# Side-chain substitutions in a nanobody designed against a BRO family protein

An aspartate on a helix of the target, a BRO family protein from Eubacteriales, stands out at this site: in the starting model, the first and third complementarity-determining loops (CDR1 and CDR3) of the nanobody converge on it. Every structure and binding effect described here is predicted by computation, and none is measured.

Target sequence: MSNIEQYNSDIFGKIKNINEYGQEFWYARELAKILEYTKWGNFKKVIDKAKEASNNSDIDVLDHYADVSKMVQLGSGSERKIEDIMLSRYACYIIVQNADSRKKVVALGRGSCFIFNY

Starting nanobody sequence: QVQLVESGGGLVQAGGSLRLSCAASRRNPLIQYMAWFRQAPGKEREFVAKIDLGDGSTTYGDSVKGRFTISRDKGKNTVYLQMDSLKPEDTAVYYCAAGADIYWTGGDPKNAYWGQGTQVTVSS

Backbone model:
Amino acid sequence: MSNIEQYNSDIFGKIKNINEYGQEFWYARELAKILEYTKWGNFKKVIDKAKEASNNSDIDVLDHYADVSKMVQLGSGSERKIEDIMLSRYACYIIVQNADSRKKVVALGRGSCFIFNY
Amino acid sequence: QVQLVESGGGLVQAGGSLRLSCAASRRNPLIQYMAWFRQAPGKEREFVAKIDLGDGSTTYGDSVKGRFTISRDKGKNTVYLQMDSLKPEDTAVYYCAAGADIYWTGGDPKNAYWGQGTQVTVSS
């Protein structure tokens, strides 16, 4: 209970990004960390389910899920390109709904207010 | 859904100039670049130019550097490709693309919106 309270809505707000047009988005790798996924492949499967659910609702997937590359620093000072996904607020909500409910933070995130910023 | 519509294609003499336009029907919060590609008959699609919608930086394919210029009109969700010193080898269908990956310059544009294309024909 107390550890879960330390994961409150503040954590979701801290991983929010704003583009130059003032529009919000999230990176899937950061959302995976909050949702306690340690293997990217497992989290990508959750995202695939969310995309499928979005398609079934006649939602344009490209408006909500966008594959990107990120540059990360290596210990040697060089950079490596890794894959990530840019997510809309809607996509984050659908991802949480399709995530493994046995994870405590996922169960709390399904309250929806965590992601939708009330 | 974002729709991309190209215009400005046509027939032009070698050495001439042509300006292509690509209008996006609306903004999409995840679109971070717009780009031009081209495809001649029997050839693979070739990267032409890309503009980063965040900082305005541009990237060009080697075969068009110094001759083509990509630019944009923020107010109209429109990008342009100014094509100067045209050669018969520039003959192709030119496609507009828009997507999120600002590092993407390859021929595999899976995560992008695409236009229907506009024909450019350069006669000798």
């Amino acid at each position: 209970m107390s550890n879960i309270e330390q994961y409150n809505s503040d954590i979701f707000g801290k991983i929010k990004n704003i583009n130059e047009y003032g529009q919000e988005f999230w990176y899937a790798r950061e959302l995976a960390k909050i949702l306690e996924y340690t293997k990217w492949g497992n989290f990508k499967k959750v995202i695939d389910k969310a995309k499928e659910a979005s398609n079934n609702s006649d939602i344009d997937v490209l408006d909500h899920y966008a594959d990107v590359s990120k540059m990360v620093q290596l210990g040697s000072g060089s950079e490596r390109k890794i894959e990530d996904i840019m997510l809309s607020r809607y996509a984050c909500y659908i991802i949480v709904q399709n995530a493994d409910s046995r994870k405590k933070v996922v169960a709390l995130g399904r309250g929806s207010c965590f992601i939708f910023n009330y | 859904q974002v729709q991309l519509v190209e215009s400005g294609g046509g027939l032009v003499q070698a050495g001439g100039s042509l300006r292509l336009s690509c209008a996006a029907s609306r903004r999409n919060p995840l679109i971070q670049y717009m780009a031009w590609f081209r495809q001649a008959p029997g050839k693979e699609r070739e990267f032409v130019a890309k503009i980063d919608l965040g900082d305005g930086s541009t990237t060009y394919g080697d075969s068009v550097k110094g001759r083509f210029t990509i630019s944009r009109d923020k107010g109209k969700n429109t990008v342009y490709l100014q094509m100067d010193s045209l050669k018969p080898e520039d003959t192709a269908v030119y496609y507009c693309a828009a997507g999120a990956d600002i590092y993407w310059t390859g021929g595999d544009p899976k995560n992008a919106y695409w236009g229907q294309g506009t024909q450019v024909t350069v006669s000798s």

Numbering runs sequentially along each chain and follows no antibody scheme. The aspartate is target D63, which forms a salt bridge with binder R26 and hydrogen bonds with binder N28 and Y113. Nearby, binder L30 lies against target D63, H64, Y65, A66 and M86. Binder D101 and Y103 reach a strand around target S69, while framework residues R72 and K74 pair with target E20.

## 1. L30H and D101Y

With L30H in CDR1 and D101Y in CDR3, the mutant underperforms the starting design in silico. It has no reliable binding pose. Histidine brings polarity where leucine rested against target A66 and M86, and tyrosine replaces a compact carboxylate that hydrogen-bonded to target S69. Either could be responsible, and neither is kept.

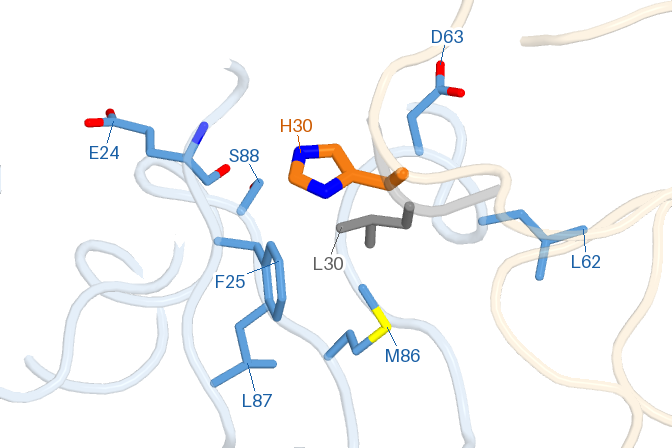
L30H near target D63, M86 and L87, overlaid on the earlier pose, with the old side chain gray, the new one orange and target residues blue. These views use one predicted model apiece and draw its polar contacts as dashes; only those that persist from model to model count as bonds in the text.

## 2. R26P and N28Y

Combining R26P and N28Y in CDR1 has a negative predicted effect. Both original residues engage target D63, whereas the mutant cannot be placed with confidence. Proline cannot form the salt bridge and tyrosine may be too bulky, but their contributions are not separable.

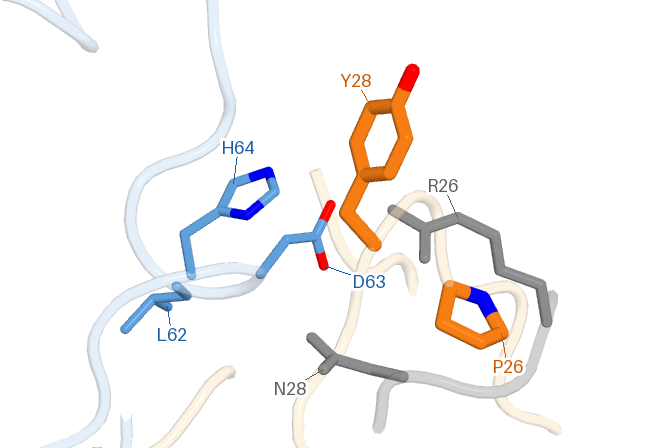
R26P and N28Y beside target L62, D63 and H64, superposed on the earlier pose.

## 3. N28S and G107S

The mutant carrying N28S in CDR1 and G107S in CDR3 comes out ahead in the prediction and becomes the best design so far. Binder S28 retains the hydrogen bond to target D63 without asparagine's additional packing, so a small hydroxyl seems sufficient. Position 107 has no lasting target contact in either form. This comparison cannot apportion the gain.

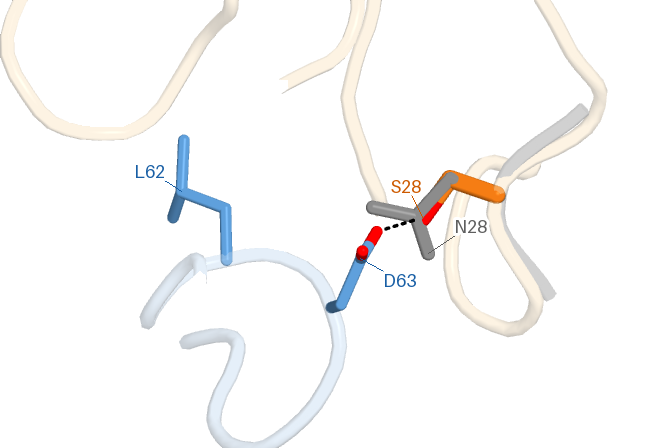
N28S next to target L62 and D63.

## 4. R26H and S28V

When R26H and S28V enter CDR1 together, predicted affinity is far lower. In the best design so far, binder R26 bridges to target D60 and D63, and S28 hydrogen-bonds to D63. The mutant yields no dependable pose, plausibly because histidine is shorter than arginine and mostly neutral, while valine lacks a side-chain donor.

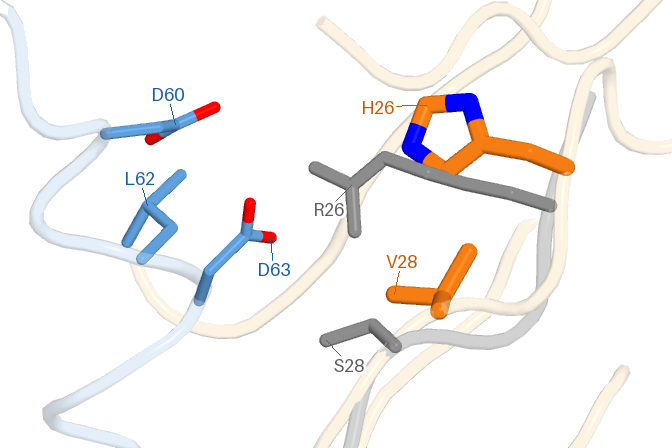
R26H and S28V with target D60, L62 and D63.

## 5. G54S

G54S, in CDR2, is superior by the score and is carried forward. Glycine and serine both merely graze target E20, but binder R27 gains a backbone hydrogen bond with target Q23. Replacing a flexible glycine may steady the neighboring loops, although the local contacts do not establish this.

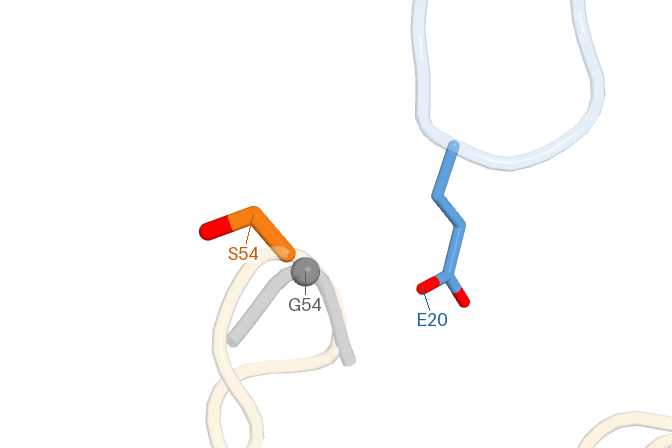
G54S near target E20.

## 6. S28N

The reversion S28N falls behind the best design so far in the prediction. Asparagine still hydrogen-bonds to target D63, but binder Y113 loses its hydrogen bond and packing with target D60. The larger side chain may shift the nanobody slightly. This single substitution supports serine as a contributor to the gain in mutant 3, and S28 stays.

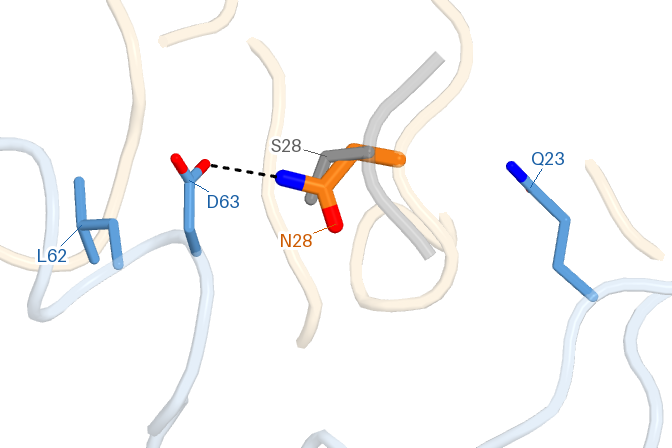
S28N among target Q23, L62 and D63.

## 7. R27Y and P29T

Paired in CDR1, R27Y and P29T give a mutant that is inferior by the score. Packing persists, from binder position 27 to target Y21 and from position 29 to target Q23. However, their backbone hydrogen bonds, with Q23 and N19 respectively, disappear, as does the bond from binder Y113 to target D60. The native pair, including its rigid proline, probably holds the loop in a better shape.

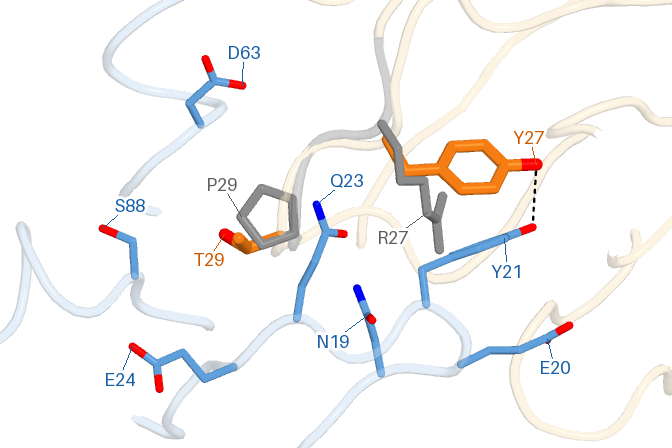
R27Y and P29T facing target N19, Y21 and Q23.

## 8. R26K and S28D

The predicted effect of R26K with S28D is strongly negative. The original contacts with target D63 give way to an uncertain pose. Lysine preserves the positive charge, though not arginine's geometry, while aspartate puts a negative charge beside D63. Repulsion is a reasonable inference, but lysine is not tested alone.

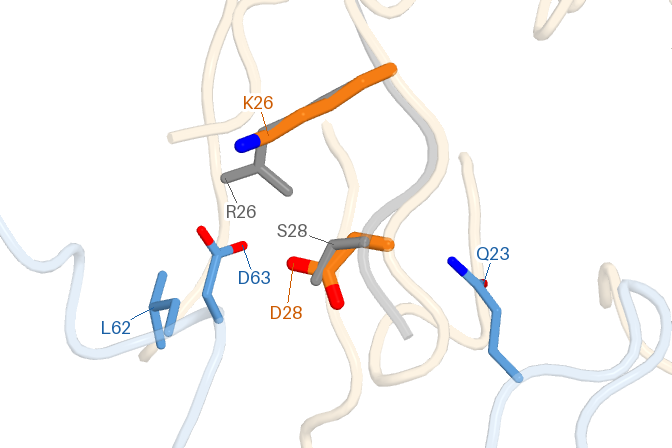
R26K and S28D near target Q23, L62 and D63, placed on the earlier pose.

## 9. S54T

S54T leaves predicted affinity essentially unchanged. Threonine gives up serine's marginal contact with target E20, while binder K74 recovers a salt bridge to that residue. The extra methyl group brings no net advantage, so serine remains.

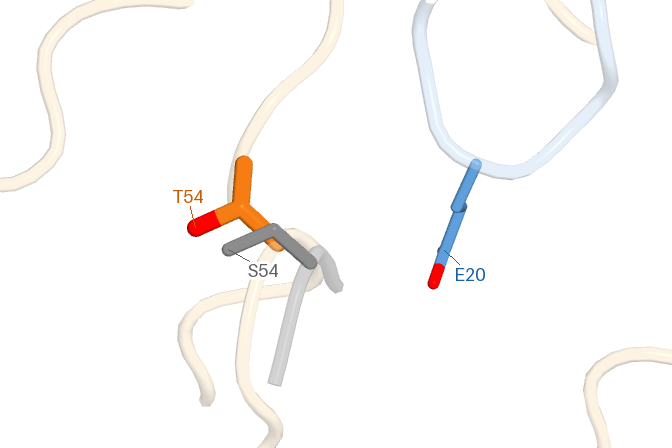
S54T alongside target E20.

## 10. D52L

With D52L in CDR2, the mutant outperforms the best design so far in silico and replaces it. Neither aspartate nor leucine makes steady contact with the target, although binder N111 regains packing against target L62. Removing a charge near an acidic site, or improving packing within the nanobody, might help, but the contacts leave the cause open.

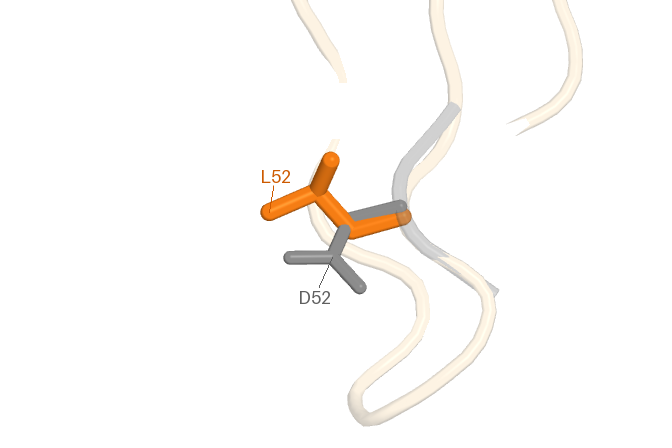
D52L, with no target residue close enough to be drawn.

## 11. L30V and D101E

L30V and D101E together come out far behind in the prediction. Valine keeps contact with target D63, A66 and M86 but no longer reaches H64 or Y65. Glutamate preserves the hydrogen bonds to the side chain and backbone of target S69, yet packs only against V68, losing S69. Both substitutions conserve chemistry while altering length, which suggests that fit matters at one or both positions.

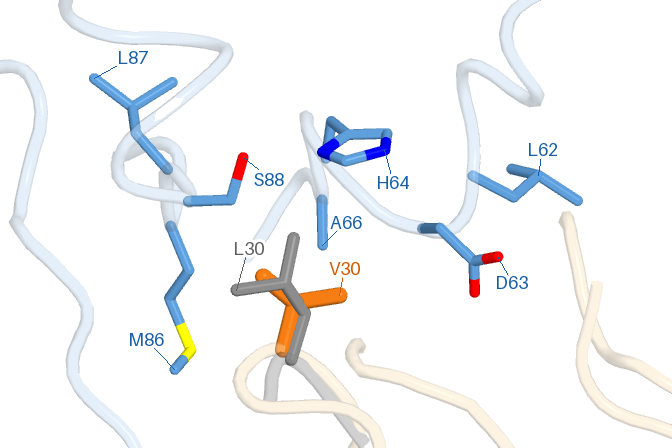
L30V against target D63, H64, A66 and M86.

## 12. A112V

A112V, in CDR3, performs about equally in silico. Alanine has no persistent target contact, and valine only brushes target L62, apparently too lightly to matter. The substitution is not adopted from this mutant.

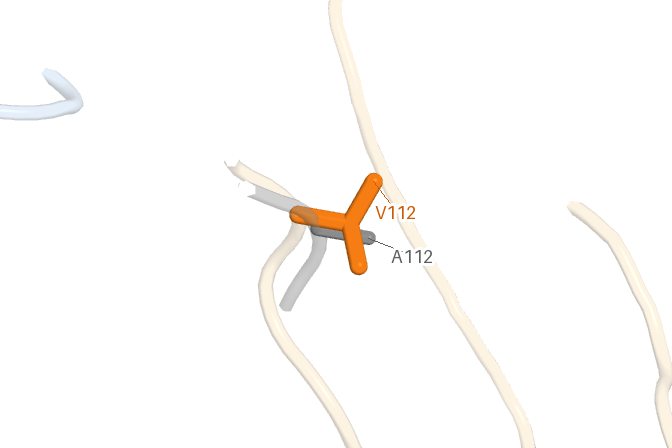
A112V, shown without target residues because none lies near enough.

## 13. L53I and Y103K

Predicted affinity is lower with L53I in CDR2 and Y103K in CDR3. Binder Y103 lay against target S69 and M71, whereas lysine scarcely meets S69. Position 53 trades a faint contact with target E20 for packing on Y21, and binder W104 now meets target D67 and V68. Meanwhile, binder R27 loses its bond with target Q23, and binder D101 and N111 lose packing on target S69 and L62, respectively. Removing the aromatic ring may drive this rearrangement, but L53I could also contribute.

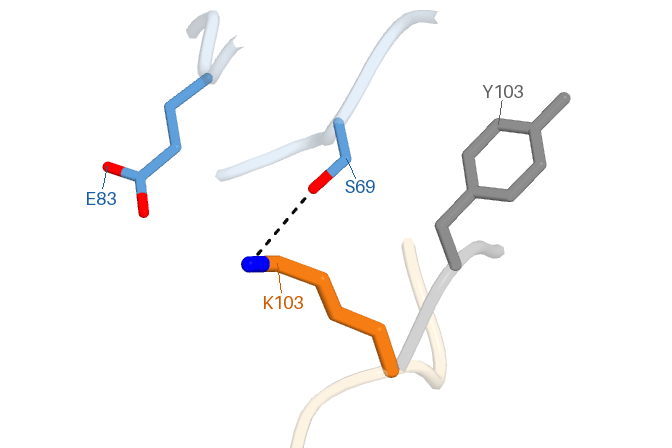
Y103K near target S69 and E83, with the old binder superposed on the new pose.

## 14. Y33F and A112V

Joining Y33F in CDR1 to A112V has a positive predicted effect, and both are carried forward. Position 33 makes no stable target contact with or without its hydroxyl. Binder V112 again skims target L62, while N111 loses its packing there. Since A112V alone made little difference, the gain appears to require Y33F, by itself or in combination. The contacts do not explain it.

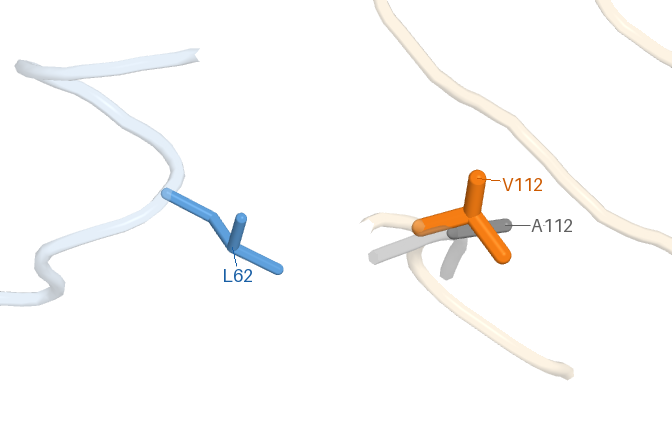
A112V beside target L62.

## 15. S54A

By the score, S54A is about level with the best design so far, which keeps serine. Both residues make only glancing contact with target E20. The hydroxyl therefore seems dispensable. As threonine also matches serine, the earlier gain may come simply from replacing glycine.

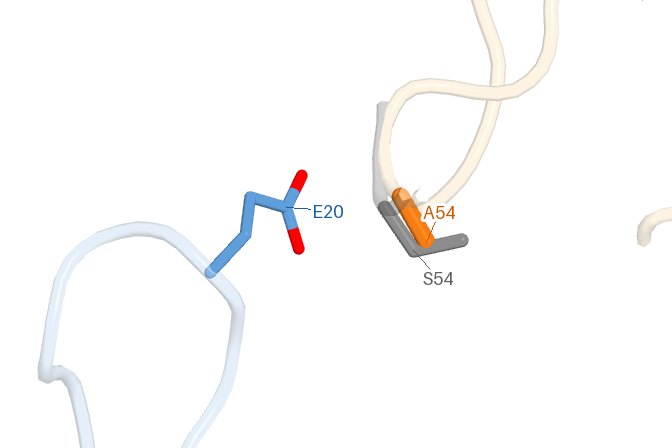
S54A close to target E20.

## 16. L30I

L30I underperforms by a wide margin in silico. Isoleucine retains target A66 and M86 and adds L87, but loses D63, H64 and Y65. Because the two side chains are isomers, shape is the likely cause. Like valine, isoleucine branches next to the backbone and misses H64 and Y65.

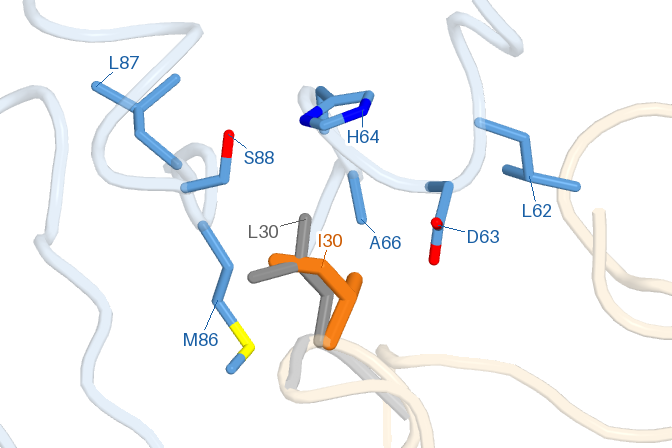
L30I amid target D63, H64, A66, M86 and L87.

## 17. D101R

D101R makes predicted affinity much lower. Aspartate packed against target V68 and S69 and hydrogen-bonded to the latter, but the arginine mutant has no trustworthy pose. A long, positively charged donor is presumably a poor replacement for a short acceptor beside this strand.

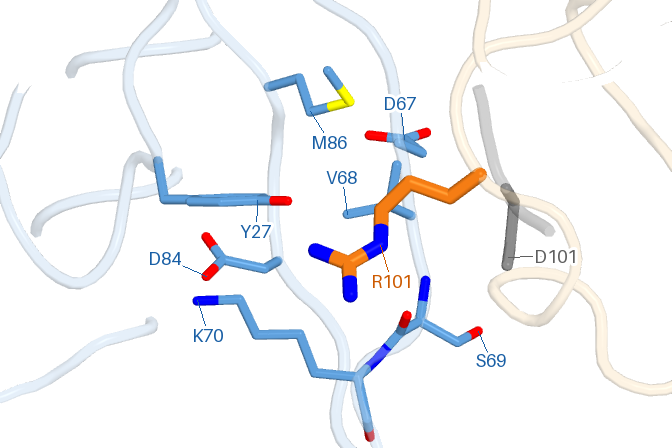
D101R near target D67, V68, S69 and K70, overlaid on the earlier pose.

## 18. D101L

The D101L mutant is greatly inferior by the score. Its position on the target is unresolved. Leucine resembles aspartate in shape but cannot make side-chain hydrogen bonds to target S69, suggesting that packing alone is insufficient here.

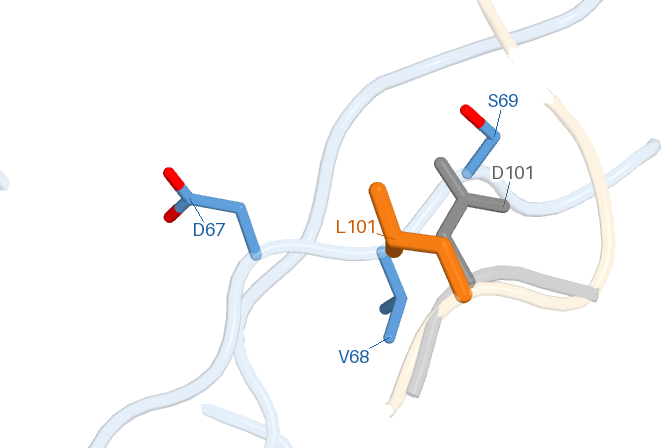
D101L by target D67, V68 and S69, set on the earlier pose.

## The final design and the preferences of the site

The best design overall is mutant 14, which carries N28S, Y33F, D52L, G54S, G107S and A112V. It comes out far ahead of the starting design in the prediction, with a confidently modelled interface.

Final nanobody sequence: QVQLVESGGGLVQAGGSLRLSCAASRRSPLIQFMAWFRQAPGKEREFVAKILLSDGSTTYGDSVKGRFTISRDKGKNTVYLQMDSLKPEDTAVYYCAAGADIYWTGSDPKNVYWGQGTQVTVSS

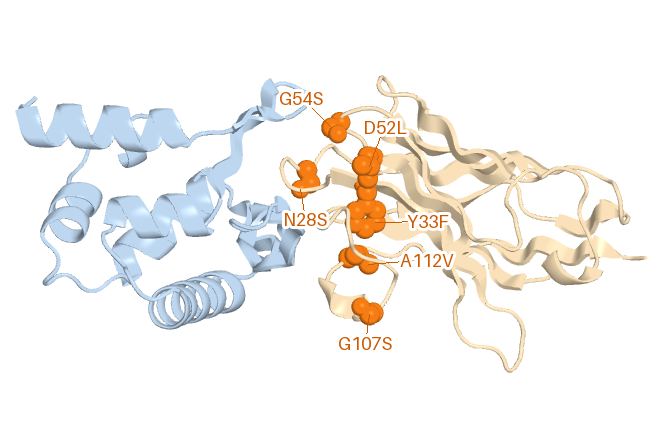
The final complex, with the target pale blue, the binder pale orange and side chains that differ from the start as orange spheres.

The predictions favor a positive charge and a small hydrogen-bond donor facing target D63, supplied by binder R26 and S28. Binder L30 should keep its leucine shape to span target D63 through A66 and M86, and binder D101 should remain an acceptor for target S69.

The models also favor retaining binder R27 and P29 along target N19, Y21 and Q23, and the aromatic Y103 over S69 and M71, although this evidence comes from paired substitutions. Binder Y113, never varied, supports the interface at target D60, L62 and D63. At or beyond the interface edge, leucine at binder position 52, a small residue other than glycine at 54, and F33 alongside V112 are preferred.

The predictions argue against isoleucine or valine at binder position 30, arginine or leucine at 101, and replacing R26 and S28 together, especially with residues that remove the charge and hydrogen bond or add an acid beside target D63.